The target is a bacterial purine nucleoside phosphorylase.

Target sequence: MRVSVSACLVGQKCRYDGNHCKRDILDTFLKEHEIIPVCPECLAGFSIPREPIEILDGKVITRSGKDVTSSLEKGVEKALSILKENKIEIVILKSRSPSCGVGFTYDGTFSGCLIQQDGMFARALKKNGFFILQVD

Starting binder sequence: QKSLAELMRKRPGEESPEEREELRELFKEEFGLSEEEVDEKMEQKRQGYVTLTDRGLEIFLKEIMQQ

A model of the two together, with the target as the first chain:
């Protein structure tokens, strides 16, 4: 079984603020050769640390209002290519991220308000038929 | 009888009515969910994902590693 995970879930300090969201329950599973961490925002060339991003009216914006949609789309395409090359069957995503979040993501006001919408990577994964698990 | 992991991995619309009922029972039994919580999981699955707690993820991963 080939599995990909949001890189922050396995301890990579790739979040916008330089933190991670490590999940210790993955440690035993990580000893398998089949886990591939990905971070679409890092693959897009975004710095660490960086401004947070949210989705507003179909566009990805920074807190200062810069439109980074095209940049994130390129990172998502790179992440998708990695998953296809490695024949990934299961993707485990961090919740609420504008890239990885599925079901609910922030509404573009940078105020902690969630609405029903998928992140950019989650949308690409659904379109390509990947099985998605989400961890809060 | 198919496992929780096998049924969860089926794409939206691919499961039979019998498989859908099996999946509902397995969500209750394996994850300890109420009927309302199972309804939520079934709707998530229809939309192409499932949200799990750390415990639920551990249960799922142990199952796929033991096949």
């Amino acid at each position: 079984m080939r599995v990909s995970v949001s890189a922050c879930l396995v301890g990579q300090k790739c979040r916008y603020d330089g933190n991670h969201c490590k999940r210790d329950i993955l440690d035993t599973f990580l000893k398998e050769h089949e886990i591939i961490p990905v971070c679409p925002e890092c693959l897009a060339g975004f710095s660490i640390p960086r401004e947070p991003i949210e989705i507003l009216d179909g566009k990805v914006i920074t807190r200062s209002g810069k439109d980074v949609t095209s940049s994130l789309e390129k990172g998502v395409e790179k992440a998708l290519s990695i998953l296809k090359e490695n024949k990934i069957e299961i993707v485990i995503l961090k919740s609420r991220s504008p890239s990885c979040g599925v079901g609910f993501t922030y509404d573009g006001t940078f105020s902690g308000c969630l609405i029903q919408q998928d992140g950019m990577f989650a949308r690409a994964l659904k379109k390509n038929g990947f099985f998605i698990l989400q961890v809060d | 009888q198919k496992s929780l992991a096998e049924l969860m991995r089926k794409r939206p619309g691919e499961e039979s009515p019998e498989e859908r009922e099996e999946l509902r029972e397995l969500f209750k039994e394996e994850f300890g969910l109420s009927e309302e919580e199972v309804d939520e999981k079934m709707e998530q699955k229809r939309q192409g994902y499932v949200t799990l707690t750390d415990r639920g993820l551990e249960i799922f991963l142990k199952e796929i590693m033991q096949q």

All structures and binding outcomes here were predicted by a computational model, and none was measured experimentally.

## Trial 1: M8D/R9M

In the binder's first helix, M8 lay against target F131, while R9 touched target M1 and F131 and formed a salt bridge with E89. The pair of mutations was predicted to destabilize the complex. D8 only grazed target F131 and L133, and M9 retained just M1. A carboxylate beside a hydrophobic patch, the lost salt bridge, or both may have been responsible.

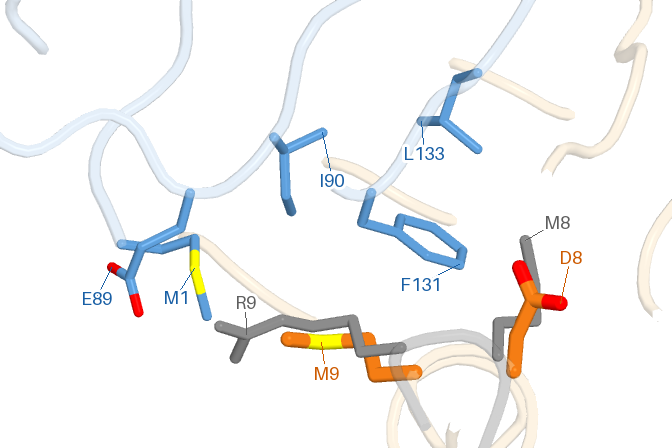
M8D/R9M beside target M1, E89, I90, F131 and L133, with old side chains gray, new ones orange and target residues blue. Only one of the repeated predictions is pictured each time, with dashes for its possible hydrogen bonds; the text counts only contacts that most of the models share.

## Trial 2: Y49I/D54S

Binder loop residue Y49 rested on target V102, G103 and I132, and D54, in helix 4, formed a salt bridge with target R23. By the model, the variant was far less likely to bind. It could not be placed reliably, so its contacts were unknown. Losing both a broad aromatic surface and a charge pair plausibly removed too much support.

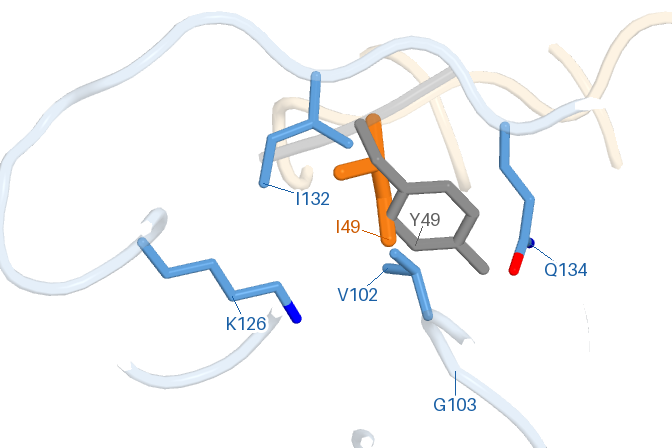
Y49I with target V102, G103, K126, I132 and Q134.

## Trial 3: L52V/I64A

L52, in the binder's loop, touched target L133 and made a backbone hydrogen bond with Q134. I64, in helix 4, met target M1 and F29. The smaller side chains were predicted to be advantageous, and this design became the incumbent.

V52 kept the hydrogen bond without the L133 contact, and A64 merely brushed target M1 and I90. Binder L57 gained target L26, and binder M65 moved from target F29 to M1. Less bulk may have let helix 4 settle differently, though neither mutation was tested alone.

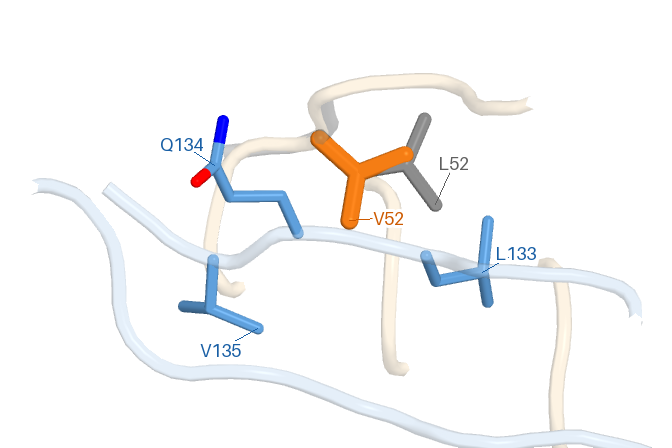
L52V with target L133, Q134 and V135.

## Trial 4: L57F/L61P

Both leucines sat in binder helix 4, L57 against target I25, L26 and I92, and L61 against F29 and I92. Replacing them was predicted to be severely damaging, and no dependable binding position emerged. Proline lacks the backbone NH that a helix uses for hydrogen bonding and may have distorted this one, while phenylalanine may have crowded the site.

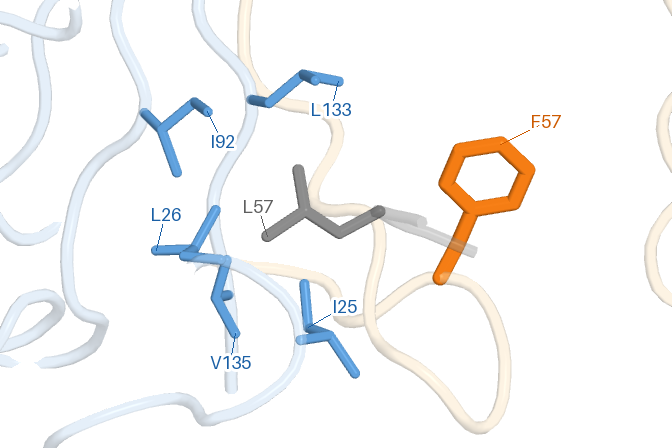
L57F, overlaid on the earlier design's pose, with target I25, L26, I92, L133 and V135.

## Trial 5: R9T/V50K/E58I

Binder R9 still met target M1, F131 and E89. In the loop, V50 made backbone hydrogen bonds with target I132 and Q134, and in helix 4, E58 leaned on target I25. The triple mutant was predicted to bind much more weakly, with its placement unresolved. Threonine was probably too short to cover R9's contacts, and lysine brought charge near a hydrophobic strand, but the effects could not be separated.

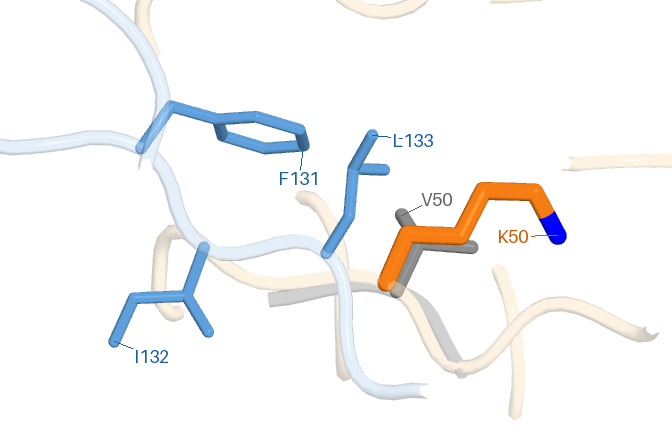
V50K with target F131, I132 and L133.

## Trial 6: Y49L/T51S

Within the binder's loop, Y49 covered target V102, G103 and I132, while T51 touched and hydrogen-bonded to target Q134. These substitutions were predicted to destabilize the complex greatly. The model found no convincing arrangement of the chains. Serine preserved a hydroxyl, so the loss of the aromatic ring, shared with trial 2, was a reasonable suspect, although threonine's methyl could also have mattered.

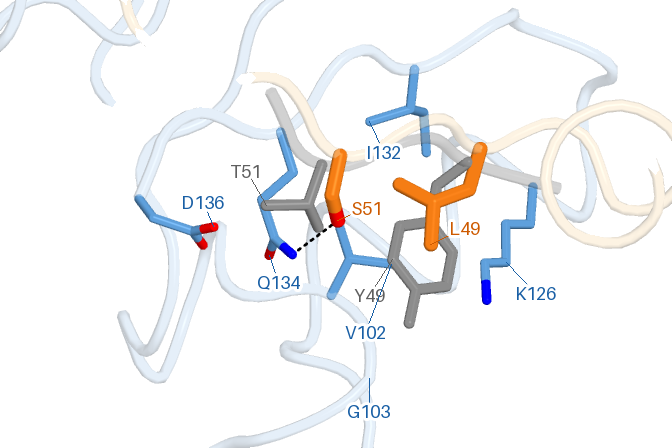
Y49L/T51S with target V102, G103, K126, I132, Q134 and D136.

## Trial 7: Q47E/L57I/Q66E

Q47, in binder helix 3, had a backbone-mediated hydrogen bond with target K126. In helix 4, L57 contacted target I25, L26 and I92, and Q66 skimmed F29 and E32. The model rated this variant much less likely to bind.

E47 lost the hydrogen bond, I57 shifted to target V135, and E66 made no lasting contact. Binder R9 and F60 both lost target F131, and Y49 lost target G103, despite gains by binder V50 and V52. The spread of changes suggested a shift of the whole binder that could not be pinned on one mutation.

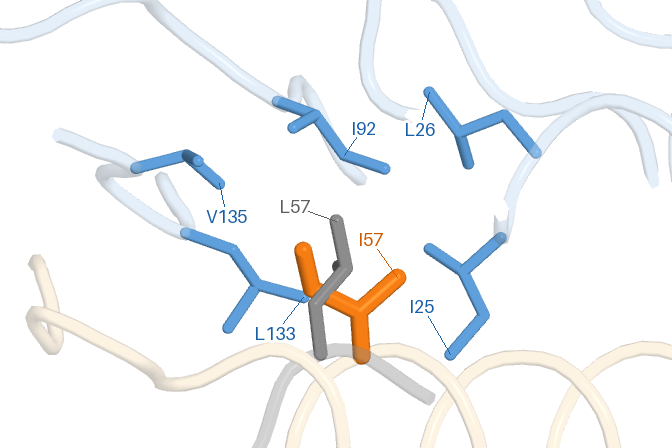
L57I with target I25, L26, I92, L133 and V135.

## Trial 8: V50H/E58G

Binder V50 held target I132 and Q134 through backbone hydrogen bonds, and binder E58 lay on target I25. The new design was predicted to bind more tightly and took over as the incumbent.

H50 kept those bonds and added contact with target F131 and L133, while G58 only grazed target I25 and F29. The ring's extra coverage may have outweighed the packing lost by binder M8, T51 and L57, although removing the glutamate could also have helped.

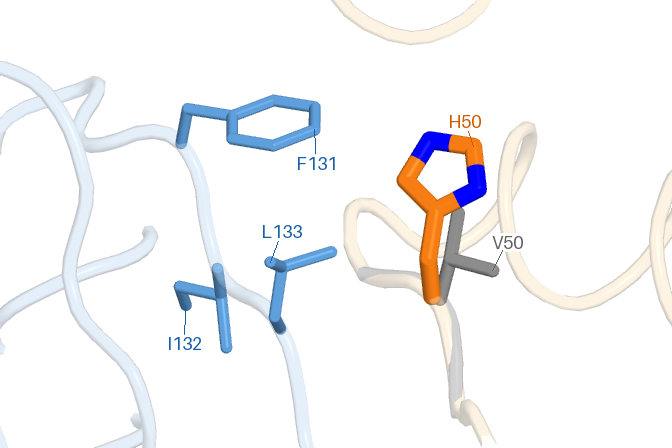
V50H with target F131, I132 and L133.

## Trial 9: L61Y/M65S

Along binder helix 4, L61 met target F29 and I92, and M65 now reached target M1, V3 and H33. The mutations were predicted to be highly damaging, leaving the binder without a credible position. Tyrosine may have been too large for the leucine's space, and serine too short and polar to replace methionine.

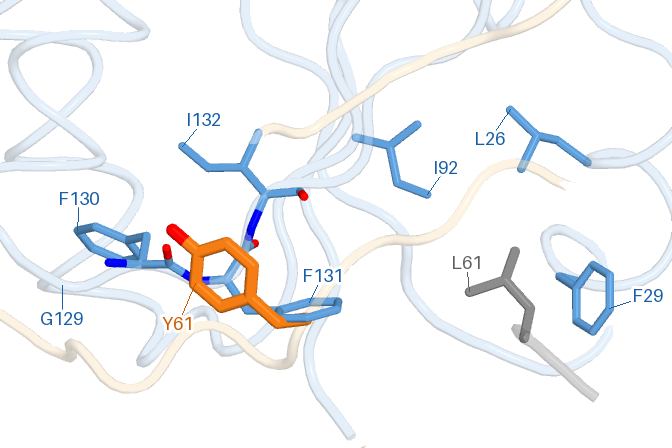
L61Y, overlaid on the earlier design's pose, with target L26, F29, I92, G129, F130, F131 and I132.

## Trial 10: L57V/A64Y

Binder L57 was seated against target L26 and I92, whereas A64 had only slight contact with target M1 and I90. Binding was predicted to be much weaker with this pair. V57 reached target I25 instead, Y64 lay on target I90 and F131, and binder R9 lost target M1 and F131. The tyrosine may have displaced helix 1 while the shorter valine withdrew from its hydrophobic site.

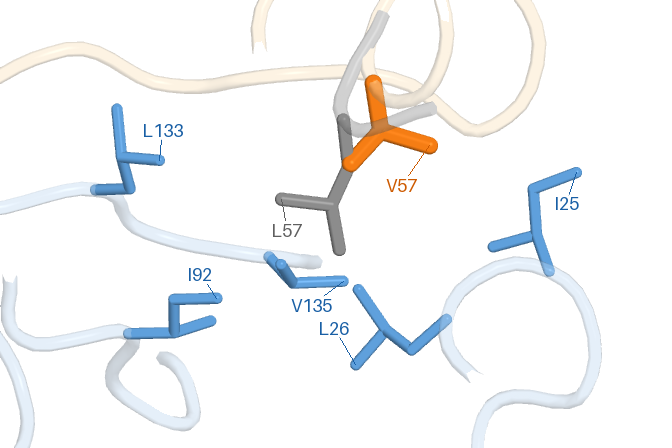
L57V with target I25, L26, I92, L133 and V135.

## Trial 11: L57F/A64S/M65Y

These mutations all fell in binder helix 4, where L57 touched target L26 and I92, A64 brushed M1 and I90, and M65 met M1, V3 and H33. Together they were predicted to destabilize the complex severely. With no trustworthy placement to inspect, crowding by the new rings was only a possible explanation.

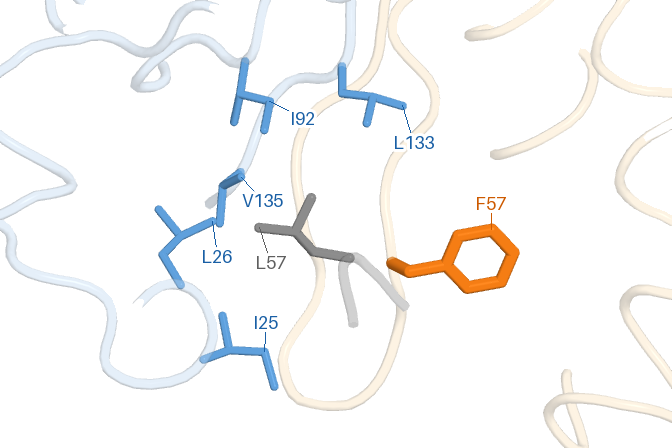
L57F, overlaid on the earlier design's pose, with target I25, L26, I92, L133 and V135.

## Trial 12: D54T/L57F

Binder D54 paired with target R23 and touched I25, a helical turn from L57 and its contacts with target L26 and I92. The variant was far less likely to bind, by the model.

T54 kept I25 but lost the salt bridge, and F57 lay on target I25 and L26 without reaching I92. Binder R9 lost target M1 and E89, and binder F60 lost target I90. A ring that fitted poorly could have shifted the helix, compounding the missing charge.

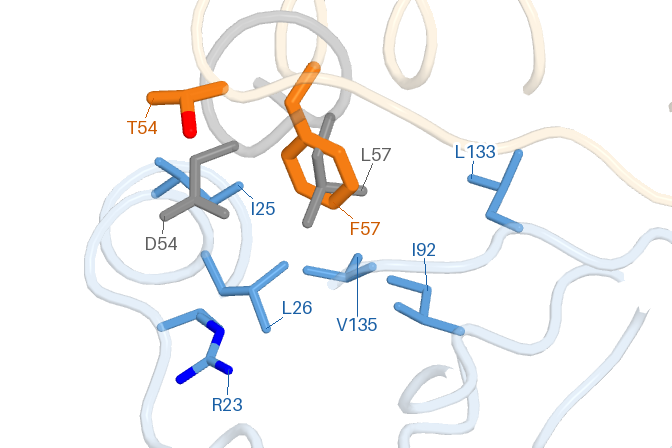
D54T/L57F with target R23, I25, L26, I92, L133 and V135.

## Trial 13: Y49I/A64R

The binder's Y49 lay across target V102, G103 and I132, and its A64 sat lightly by target M1 and I90. The predicted damage was large, and the binding position was left uncertain. This again hinted that an aliphatic residue could not replace the tyrosine, though arginine also brought bulk and charge to a nonpolar site.

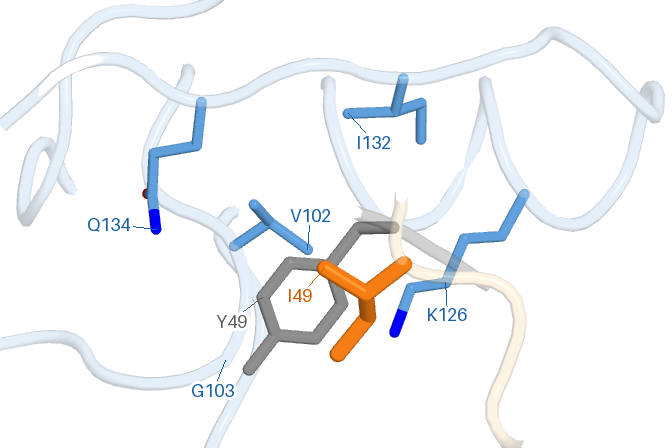
Y49I, overlaid on the earlier design's pose, with target V102, G103, K126, I132 and Q134.

## Trial 14: F60W/M65I

In binder helix 4, F60 nestled against target I90, F131 and L133, and M65 against M1, V3 and H33. The mutant was predicted to bind far more weakly.

W60 kept the same partners, while I65 touched target M1 and F29. Elsewhere, binder D54 lost its salt bridge, L57 traded target I92 for I25, and R9 lost target M1. The changed side-chain shapes may have pushed the helix out of position even though both remained hydrophobic.

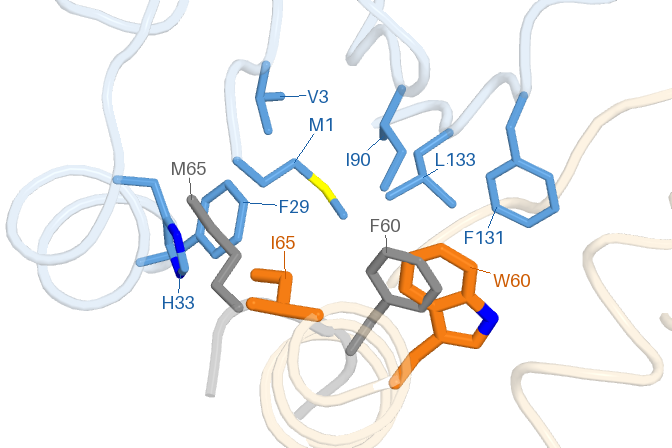
F60W/M65I with target M1, V3, F29, H33, I90, F131 and L133.

## Trial 15: R9L/L61R

Binder R9 contacted target M1 and F131 and paired with E89, while binder L61 met target F29 and I92. This exchange was predicted to be strongly destabilizing, and the model could not settle on a complex. Arginine in a hydrophobic site was a likely cause, with the contribution of L9 unknown.

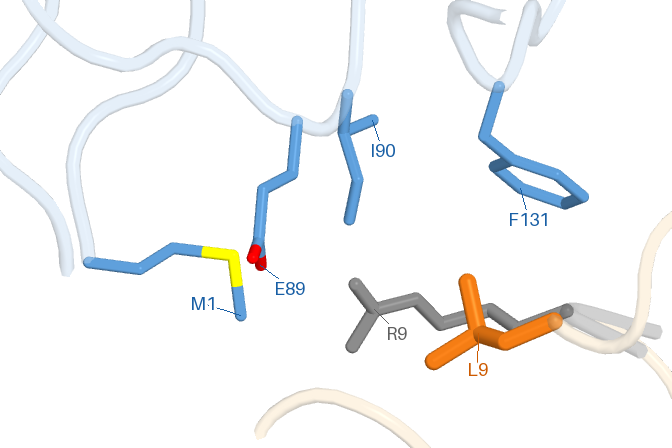
R9L with target M1, E89, I90 and F131.

## Trial 16: R9M/E43R/G56E

Binder R9 touched target M1 and F131 and formed the E89 salt bridge. Neither E43 in helix 3 nor G56 in helix 4 consistently reached the target. The combination was predicted to stabilize the complex and became the incumbent.

M9 contacted target M1, I90 and F131, R43 grazed target F104 and Q116, and E56 stayed clear. Binder M8 regained target F131 and V52 regained L133, while M65 lost target M1. Hydrophobic packing may have compensated for the salt bridge, and replacing glycine may have steadied helix 4. In hindsight, M8D looked the likelier liability in trial 1, although the backgrounds differed.

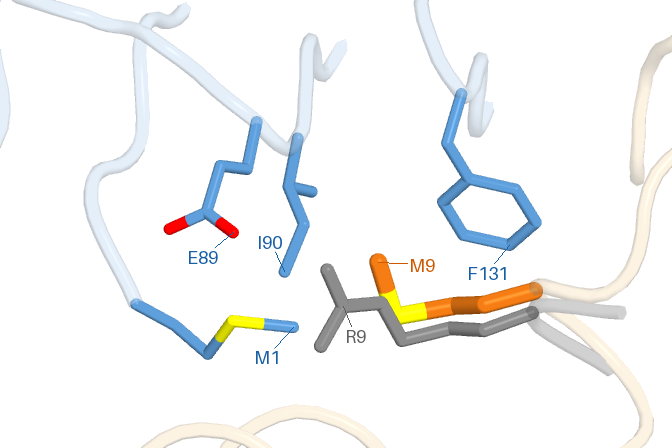
R9M with target M1, E89, I90 and F131.

## Trial 17: G48E/L57I

G48, in the binder's loop, lightly touched target K126 and I132, and L57 still met target L26 and I92. The pair was predicted to be tolerated, with essentially no change, so the incumbent stayed. E48 lay against target K126, and I57 contacted target I92 and V135. Unlike in trial 7, isoleucine retained I92, which may explain why it was accepted here.

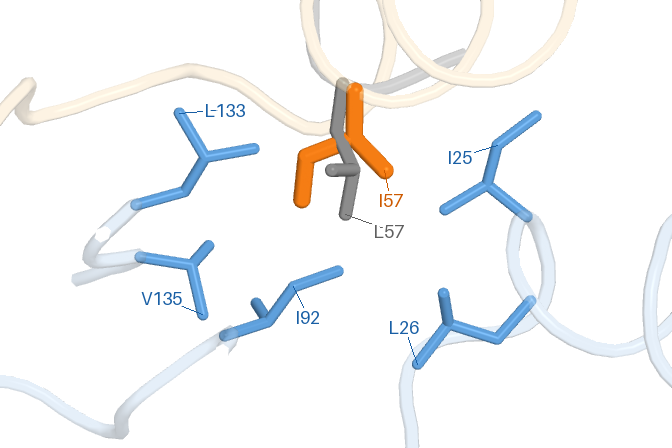
L57I with target I25, L26, I92, L133 and V135.

## Trial 18: F60I/L61R

Binder F60 covered target I90, F131 and L133, and its neighbor L61 covered F29 and I92. By the model, binding became much less likely. I60 kept only L133, R61 lay against target T28 and F29, and binder M9 lost target M1 and I90. The smaller residue and the charged one probably left the hydrophobic center poorly filled.

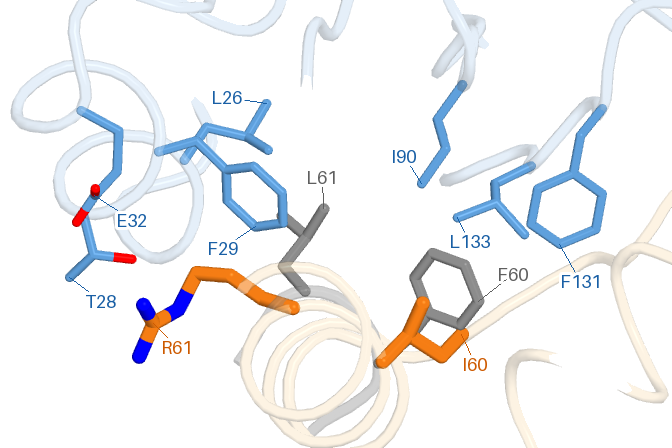
F60I/L61R with target L26, T28, F29, E32, I90, F131 and L133.

## Trial 19: L57T/M65K

Binder L57 rested on target L26 and I92, and M65 on target V3 and H33. These polar replacements were predicted to be very damaging.

T57 touched only target I25, while K65 kept H33 and formed a salt bridge with target E32. Binder D54 lost its own salt bridge, and M8 and M9 lost target F131 and M1, respectively. The new charge pair apparently could not offset these losses.

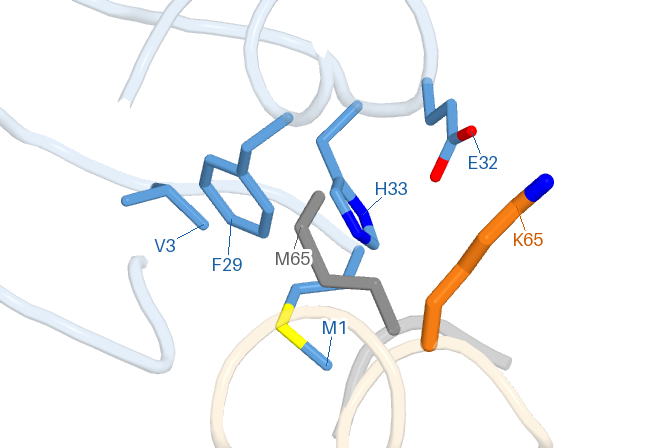
M65K with target M1, V3, F29, E32 and H33.

## The final design

The best design was the incumbent from trial 16, carrying R9M/E43R/V50H/L52V/G56E/E58G/I64A. It was predicted to bind far more tightly than the start, with a confidently modelled interface.

Final binder sequence: QKSLAELMMKRPGEESPEEREELRELFKEEFGLSEEEVDEKMRQKRQGYHTVTDRELGIFLKEAMQQ

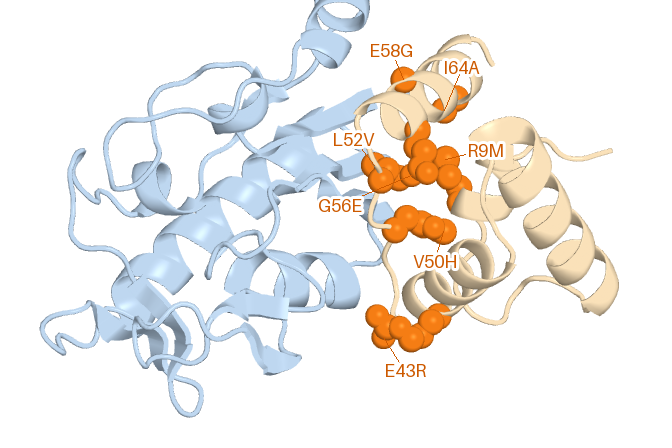
The final complex, with the target pale blue, the binder pale orange and side chains that differ from the start as orange spheres.

## What the predictions favor

The predictions favored close hydrophobic packing from binder helix 4: leucine at 57 against target L26 and I92, phenylalanine at 60 against I90, F131 and L133, leucine at 61 against F29 and I92, and methionine at 65 against V3 and H33. Isoleucine at 57 was tolerated in one setting, and a small alanine suited 64. In helix 1, methionines at 8 and 9 covered target F131, with M9 extending to M1 and I90.

In the binder's loop, the favored arrangement paired the backbone of 50 and 52 with target I132 and Q134. It placed tyrosine at 49 over target V102, G103 and I132, histidine at 50 over F131 and L133, and valine at 52 against L133. Binder T51 hydrogen-bonded to target Q134, Q47 to K126, and D54 supplied the charge opposite R23. The salt bridge to target E89 was dispensable.

The model disfavored designs that removed the ring at 49 or the charge at 54, resized 60, or put phenylalanine or a shorter residue at 57. The same held for proline, tyrosine or arginine at 61, bulk at 64, and every replacement tried at 65. Because mutations always came in combinations, these preferences are inferences from whole designs.